The target is a ferredoxin from Streptomyces: MKVEVDESRCLAVGNCALIAPEVFDQGDDDGTVVVLDAAPPEHTHETVRAAALRCPASVITLHDDTTPPHGA

The starting design is a helical minibinder: SRYKKAKSPKEFQKILVDIAMGYGEAVEAVRKDGTAEEAALELHDDIVDFYRENGEEKRAKFVSKRFRKNFPKLAARR

Structure prediction before any mutation:
Amino acid sequence: MKVEVDESRCLAVGNCALIAPEVFDQGDDDGTVVVLDAAPPEHTHETVRAAALRCPASVITLHDDTTPPHGA
Amino acid sequence: SRYKKAKSPKEFQKILVDIAMGYGEAVEAVRKDGTAEEAALELHDDIVDFYRENGEEKRAKFVSKRFRKNFPKLAARR
């Protein structure tokens, strides 16, 4: 799994850091999303998917390397 | 504030997610076609009030700062 974020669209609410703290954090200056681990371990994948689904601006994009589709 | 202090970390996250999803929808509408400005402002205030009620002043400030940056004219209406 590869994790990408669009920081420019982030609303700085902090949902993803609260839901998946092993993978996401809030930036110290403006509270926007920071990716701590762009290729997170398998045990975090369910929580990372939950964070992506509950992101208020849909700024998280997930690429699942174990699925047949290429990219996007 | 209409929001009570959460009784547990699970309740805190549930309430926050509920407000935040509404806020995200309203902001998306503002960005796409300029609709839902009043809803976006109300939901921004709801998140800020909820964070403050639960002792999360730093996070409340992040939300307000980001809102003023993204929607300066809308934020100035208050």

The site on the target combines a mostly nonpolar stretch from Leu11 to Ile19, an acidic loop from Asp28 to Asp30, and a patch from Arg54 to Pro56. The binder's first helix lies along the nonpolar stretch and the patch, its second reaches target Val13, and its third meets the acidic loop. All structures and outcomes here come from prediction, with no binding measured. Each variant is compared with the parent, the best design so far.

We begin with tyrosine 51 to isoleucine and arginine 66 to phenylalanine. Tyr51 hydrogen-bonds to the backbone of target Val13, and Arg66 to that of target Glu7, Ser8 and Cys10. Following these edits, the target is predicted to be bound less well than by the parent. Ile51 loses contact, while Phe66 only rests against target Cys10 and Leu11. Neither side chain can donate a hydrogen bond, which likely explains the loss.

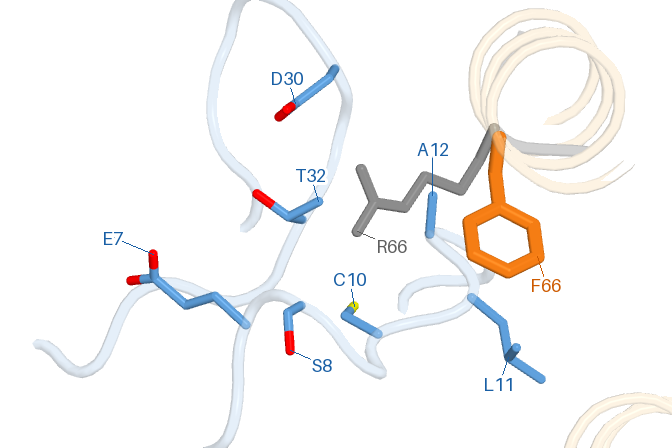
Arginine 66 to phenylalanine near target Glu7, Ser8, Cys10 and Leu11, with the old side chain gray, the new one orange and target residues blue. Here and below, any dashes link polar atoms that lie close in one sampled model; the discussion ignores those that don't recur across predictions.

Next come arginine 31 to alanine and phenylalanine 62 to isoleucine. Arg31 bonds to the backbone of target Arg9, despite their like charges, and Phe62 covers target Asp28, Asp30 and Gly31. The predicted effect is a probable impairment. Ala31 makes no lasting contact and Ile62 keeps only target Gly31, so the lost bond and the reduced coverage may both contribute.

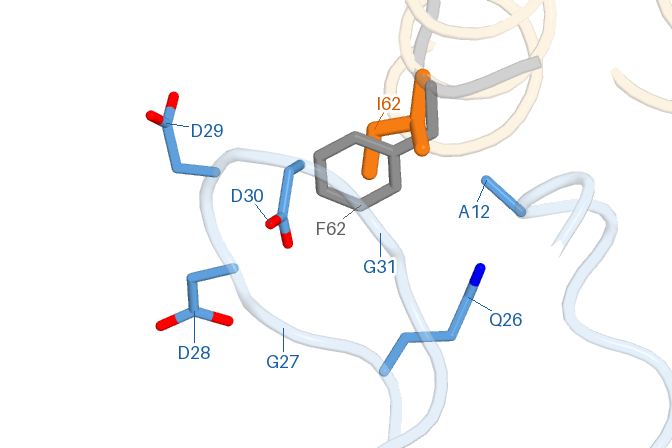
Phenylalanine 62 to isoleucine beside target Asp28 to Gly31.

Another variant changes valine 27 to methionine and phenylalanine 62 to tyrosine. Val27 touches target Leu11, and Phe62 lies on the acidic loop. The pair has no appreciable effect on predicted binding, and the parent stays. Met27 still meets target Leu11, while Tyr62 keeps the loop contacts and adds target Gln26. Both edits preserve the original chemistry, which may be why they are tolerated.

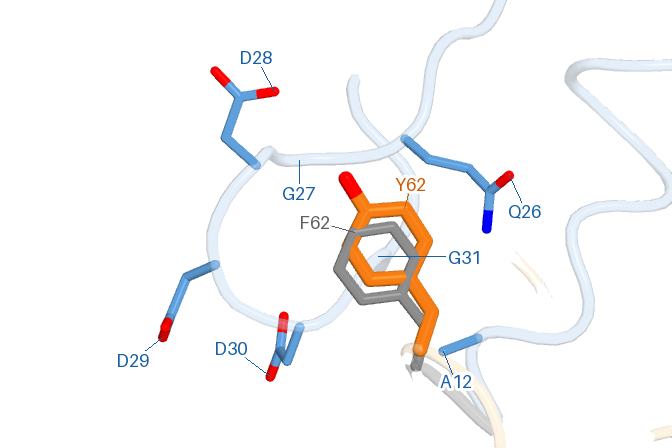
Phenylalanine 62 to tyrosine beside target Gln26 to Gly31.

Now take isoleucine 15 to threonine and alanine 20 to serine. Ile15 has no regular partner on the target, while Ala20 sits against target Pro56. On a quick pass, the pair seems to help modelled binding, and this variant becomes the parent. Ser20 keeps target Pro56, adds Val13 and hydrogen-bonds to Asn15. A hydroxyl gained with little extra bulk is a plausible cause, although Thr15, still out of contact, may contribute.

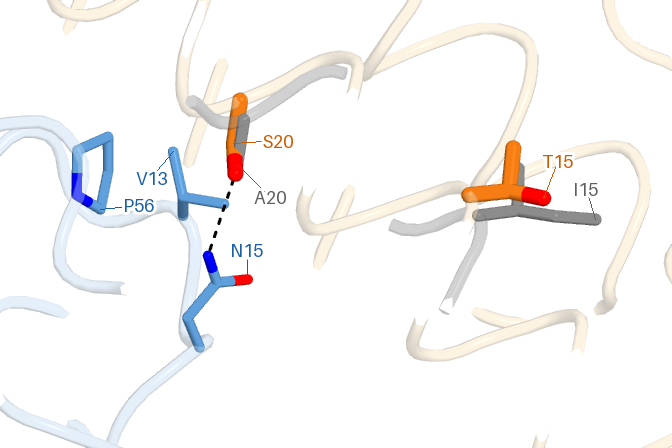
Alanine 20 to serine and isoleucine 15 to threonine, with target Val13, Asn15 and Pro56.

The next edits are phenylalanine 12 to histidine and lysine 65 to leucine. Phe12 grazes target Leu18, while Lys65 forms a salt bridge and a backbone hydrogen bond with target Asp29. Introduced into this binder, they are a setback for predicted binding. His12 remains peripheral and Leu65 loses contact, so removing a positive charge from beside the acidic loop is the likelier cause.

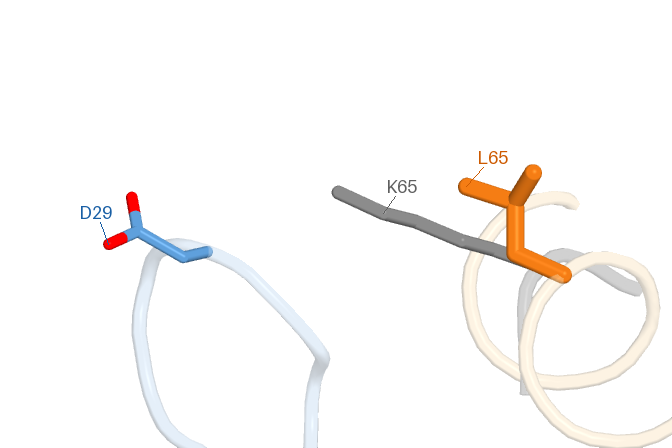
Lysine 65 to leucine beside target Asp29.

Consider tyrosine 23 to arginine with glutamate 28 to aspartate. Tyr23 lies against target Leu11 and Val13, and Glu28 has no stable contact. Here is the call: predicted binding is sharply down. Asp28 of the binder gains a hydrogen bond to target Ser58, but Arg23 holds neither nonpolar partner. A charged side chain is probably a poor substitute for a ring on this surface.

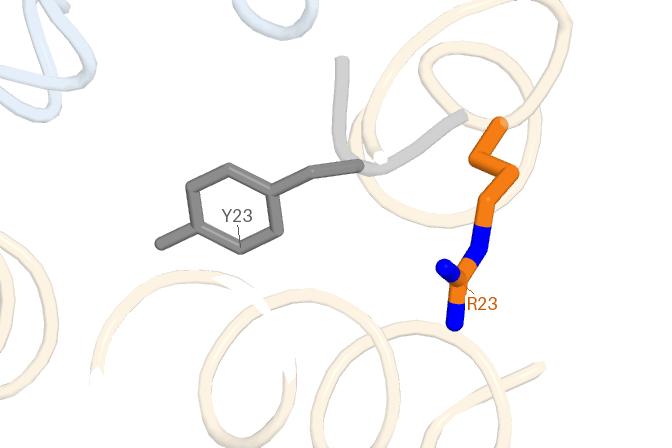
Tyrosine 23 to arginine, with the old binder laid onto the new pose and no target residue close enough to draw.

Glutamate 28 to aspartate appears again, now with phenylalanine 62 to aspartate. Of the old residues, only Phe62 holds the target, at the acidic loop. Following these edits, weaker binding is expected. Asp62 touches target Asp30 and Gly31 but no longer target Asp28, and position 28 of the binder stays unengaged. Losing the ring and adding negative charge near acidic residues could both be costly.

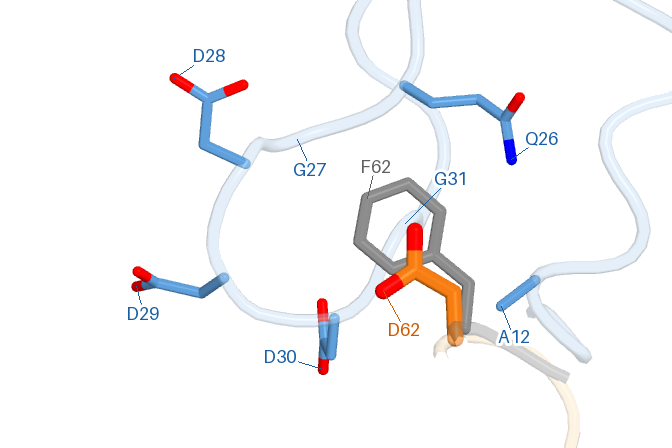
Phenylalanine 62 to aspartate beside target Asp28 to Gly31.

We then try serine 20 to glutamate and tyrosine 51 to methionine. Ser20 bonds to target Asn15 between Val13 and Pro56, and Tyr51 to the backbone of target Val13. The prediction is a probable impairment, and a large one. Glu20 keeps the serine's partners, while Met51 touches target Val13 without bonding to it. That missing bond may matter, as may a bulky, charged group between nonpolar neighbours.

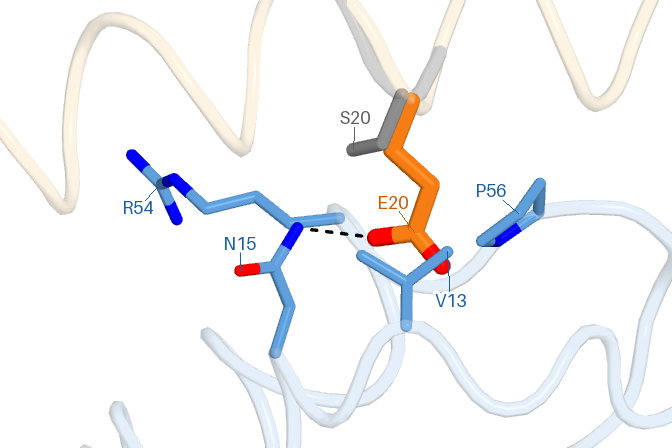
Serine 20 to glutamate among target Val13, Asn15, Arg54 and Pro56.

The next variant carries lysine 4 to arginine and glutamine 13 to leucine. Lys4 sits in a loop without lasting target contact, and Gln13 leans on target Ile19. The pair improves predicted binding and is carried forward. Arg4 remains unengaged, and Leu13 meets the same isoleucine. A nonpolar side chain plausibly suits that partner better than an amide, though the edits are not tested separately.

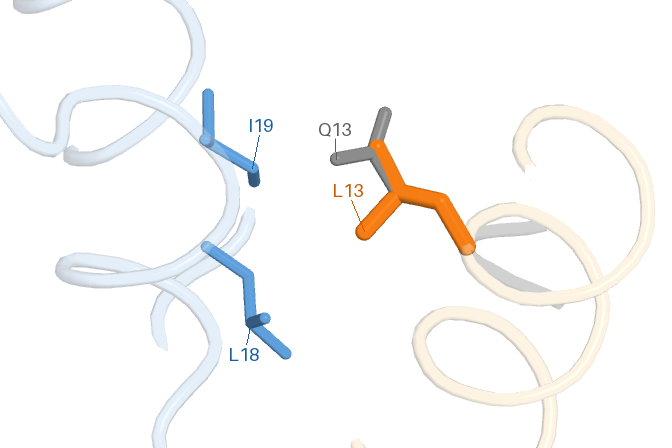
Glutamine 13 to leucine beside target Leu18 and Ile19.

Now come lysine 32 to arginine and glutamate 53 to aspartate, neither at a position in regular contact with the target. A quick pass suggests that they help computed binding, and both join the parent. The new residues also stay clear of the target. Elsewhere, Phe62 reaches target Gln26 and Arg66 gains a salt bridge to target Asp30, but the contacts do not explain how these edits bring that about.

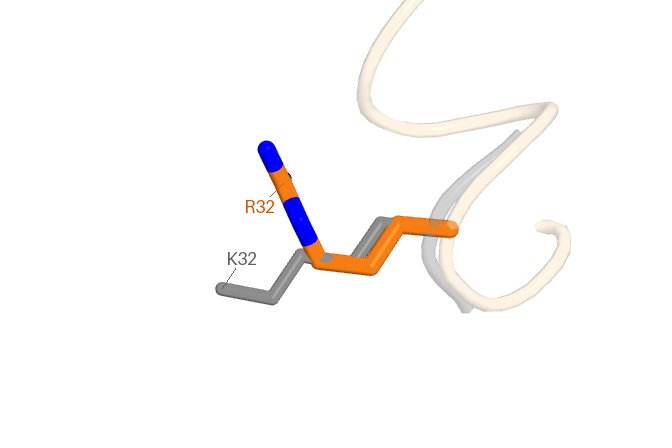
Lysine 32 to arginine, with no target residue close enough to draw.

Arginine 59 to methionine is paired with arginine 66 to glutamate. Arg59 touches target Leu18 and bonds to Gln26, while Arg66 has its backbone bonds and the bridge to target Asp30. In this binder, the edits are a major setback for predicted binding. Met59 merely touches target Gln26, and Glu66 loses the arginine's bonds and puts like charge near target Asp30. Repulsion probably compounds the lost polar contacts.

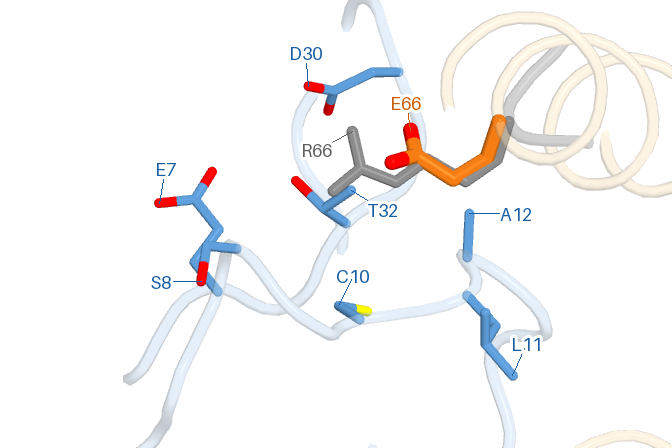
Arginine 66 to glutamate near target Glu7, Ser8, Cys10 and Asp30.

Take serine 20 to valine with phenylalanine 62 to lysine. Ser20 bonds to target Asn15, and Phe62 spans target Gln26, Asp28, Asp30 and Gly31. The call is that modelled binding falls steeply. Val20 retains its nonpolar neighbours but cannot form the hydrogen bond. Lys62 keeps only target Gly31 and makes no salt bridge, suggesting that opposite charge alone does not replace the ring.

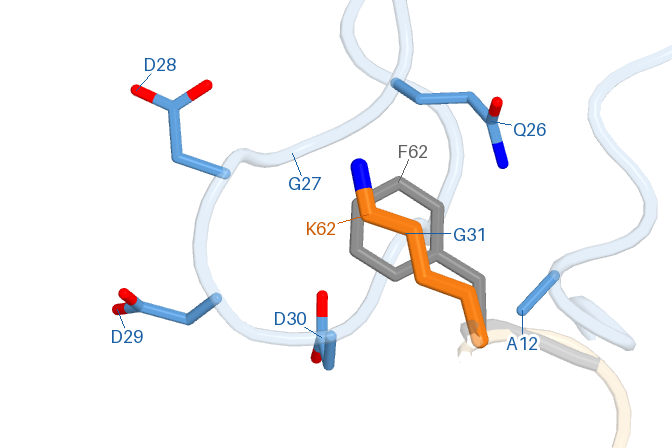
Phenylalanine 62 to lysine beside target Gln26 to Gly31.

Next are tyrosine 23 to histidine and phenylalanine 62 to methionine. The old rings cover target Leu11 and Val13, and the acidic loop, respectively. Following these edits, the target is expected to be bound far less well. His23 only brushes target Leu11, and Met62 keeps just target Asp30 and Gly31. Both replacements seem to offer too little broad, flat surface.

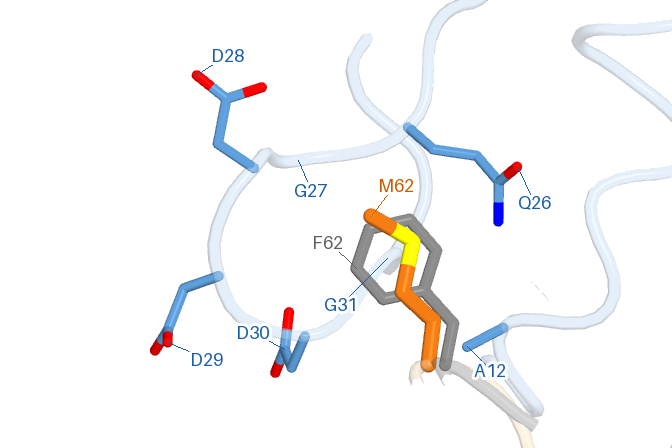
Phenylalanine 62 to methionine beside target Gln26 to Gly31.

Another variant combines valine 17 to glutamate with isoleucine 47 to alanine. Val17 rests against target Arg54, and Ile47 skims target Val13. The computed effect is a probable severe impairment. Glu17 forms a salt bridge with target Arg54, but Ala47 loses contact and Met21 comes away from target Cys55 and Pro56. The new bridge apparently cannot offset the disturbed packing, and Ile47 may also support the binder's fold.

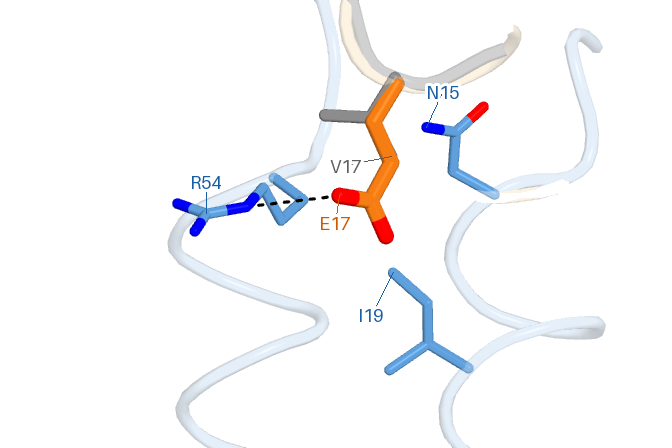
Valine 17 to glutamate near target Asn15, Ile19 and Arg54.

We turn to valine 17 to tyrosine and serine 20 to tryptophan. Val17 meets target Arg54, and Ser20 sits among target Val13, Asn15 and Pro56. The pair greatly weakens predicted binding. Tyr17 keeps target Arg54, and Trp20 bonds to that residue's backbone while losing target Pro56 and the bond to Asn15. Leu13 also leaves target Ile19, hinting that the added bulk displaces the first helix.

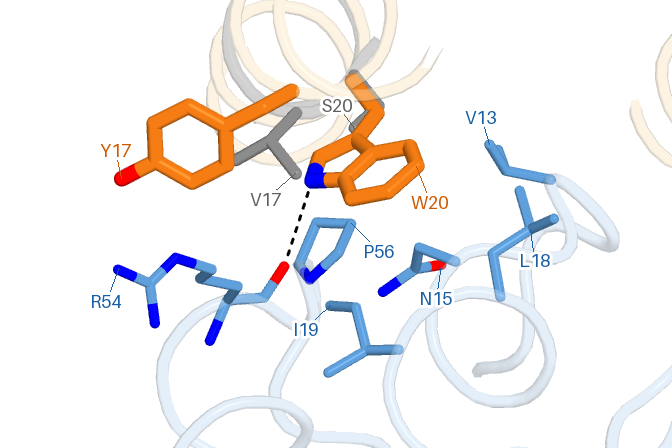
Serine 20 to tryptophan and valine 17 to tyrosine, with target Val13, Asn15, Ile19, Arg54 and Pro56.

Now consider leucine 16 to alanine and arginine 66 to glycine. Leu16 lightly touches target Val13, Asn15 and Leu18, while Arg66 bonds to the target's backbone and to Asp30. On a quick pass, they seem to hurt modelled binding badly. Ala16 only grazes target Asn15, and Gly66 has no lasting contact. Losing the arginine's network is the likelier cause, and glycine may also loosen the helix.

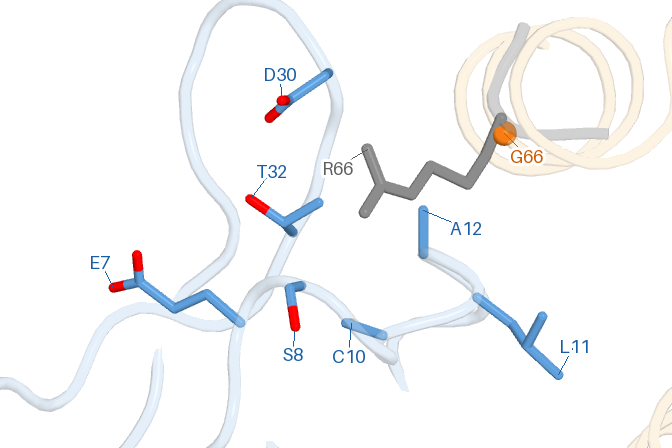
Arginine 66 to glycine near target Glu7, Ser8, Cys10 and Asp30.

The next edits are leucine 16 to histidine and serine 20 to asparagine. Leu16 skims target Asn15 and its neighbours, and Ser20 bonds to that asparagine. Together they are a large setback for predicted binding. His16 bonds to target Asn15 and the Val13 backbone, while Asn20 keeps the serine's bond but loses target Pro56. Leu13 and Met21 also lose partners, so the added hydrogen bonds may come at the expense of fit.

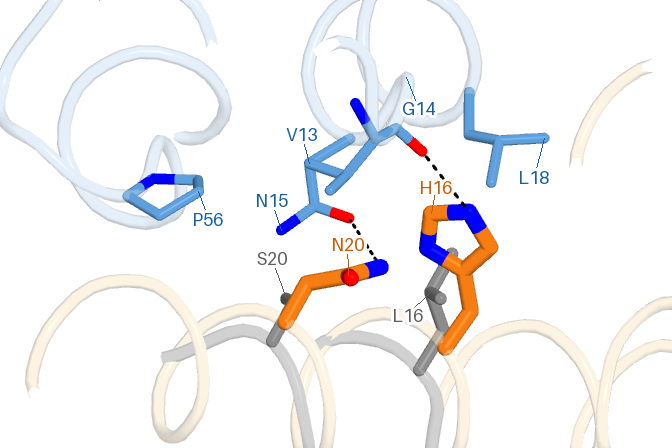
Leucine 16 to histidine and serine 20 to asparagine, with target Val13, Asn15, Leu18 and Pro56.

Phenylalanine 62 to methionine returns, with lysine 65 to arginine. Phe62 covers the acidic loop, and Lys65 binds the side chain and backbone of target Asp29. Here the call is that predicted binding is down. Met62 again loses target Gln26 and Asp28, and Arg65 keeps the salt bridge without the backbone bond. The drop is milder than when Met62 accompanied His23, suggesting that the histidine was costly in its own right.

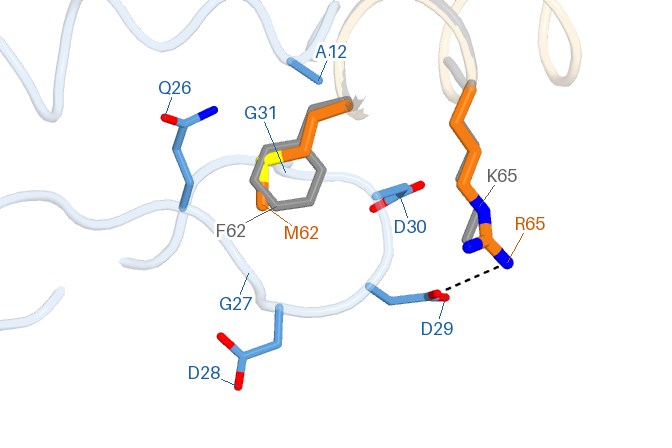
Phenylalanine 62 to methionine and lysine 65 to arginine beside target Gln26 to Gly31.

Phenylalanine 62 to isoleucine is now paired with lysine 65 to histidine, replacing the ring on the acidic loop and the partner of target Asp29. Following these edits, binding is expected to be weaker. Ile62 makes only glancing contacts, and His65 gives up target Asp29 and just brushes Asp30. Lys69 gains a salt bridge to target Asp30, apparently too little to compensate.

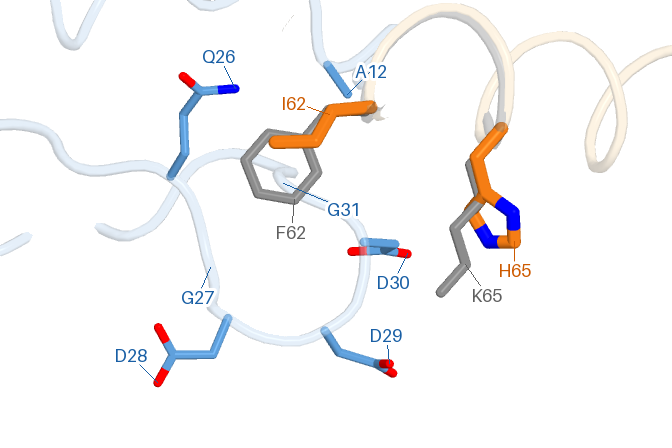
Phenylalanine 62 to isoleucine and lysine 65 to histidine beside target Gln26 to Gly31.

The best design overall is: SRYRKAKSPKEFLKTLVDISMGYGEAVEAVRRDGTAEEAALELHDDIVDFYRDNGEEKRAKFVSKRFRKNFPKLAARR

It carries lysine 4 to arginine, glutamine 13 to leucine, isoleucine 15 to threonine, alanine 20 to serine, lysine 32 to arginine and glutamate 53 to aspartate. It is predicted to bind far better than the starting design, with a confidently modelled interface.

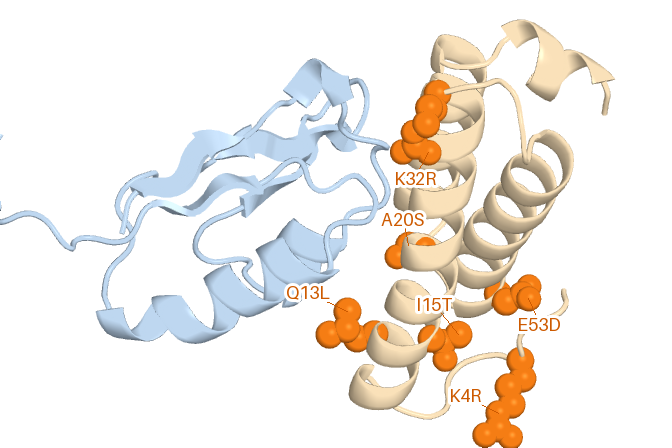
The final complex, with the target pale blue, the binder pale orange and side chains that differ from the start as orange spheres.

Because the edits came in pairs, single positions are judged by inference. On the binder's first helix, the predictions favor nonpolar contacts: Leu13 against target Ile19, Val17 and Met21 at the Arg54 patch, and Tyr23 and Val27 over target Leu11, with the tyrosine also covering Val13. Position 20 appears to need a small hydrogen-bonding side chain, serine, facing target Asn15. On the second helix, they favor keeping the bond from Tyr51 to the backbone of target Val13.

On the third helix, they favor an aromatic ring at 62, phenylalanine or tyrosine, flanked by positive hydrogen-bond donors: Arg59 for target Gln26, Lys65 for target Asp29, and Arg66 for target Asp30 and the backbone of Glu7, Ser8 and Cys10. They argue against anything larger than serine at 20, giving up the tyrosine at 23 or the ring at 62, placing negative charge by the acidic loop, and gaining a polar contact at the cost of the surrounding packing.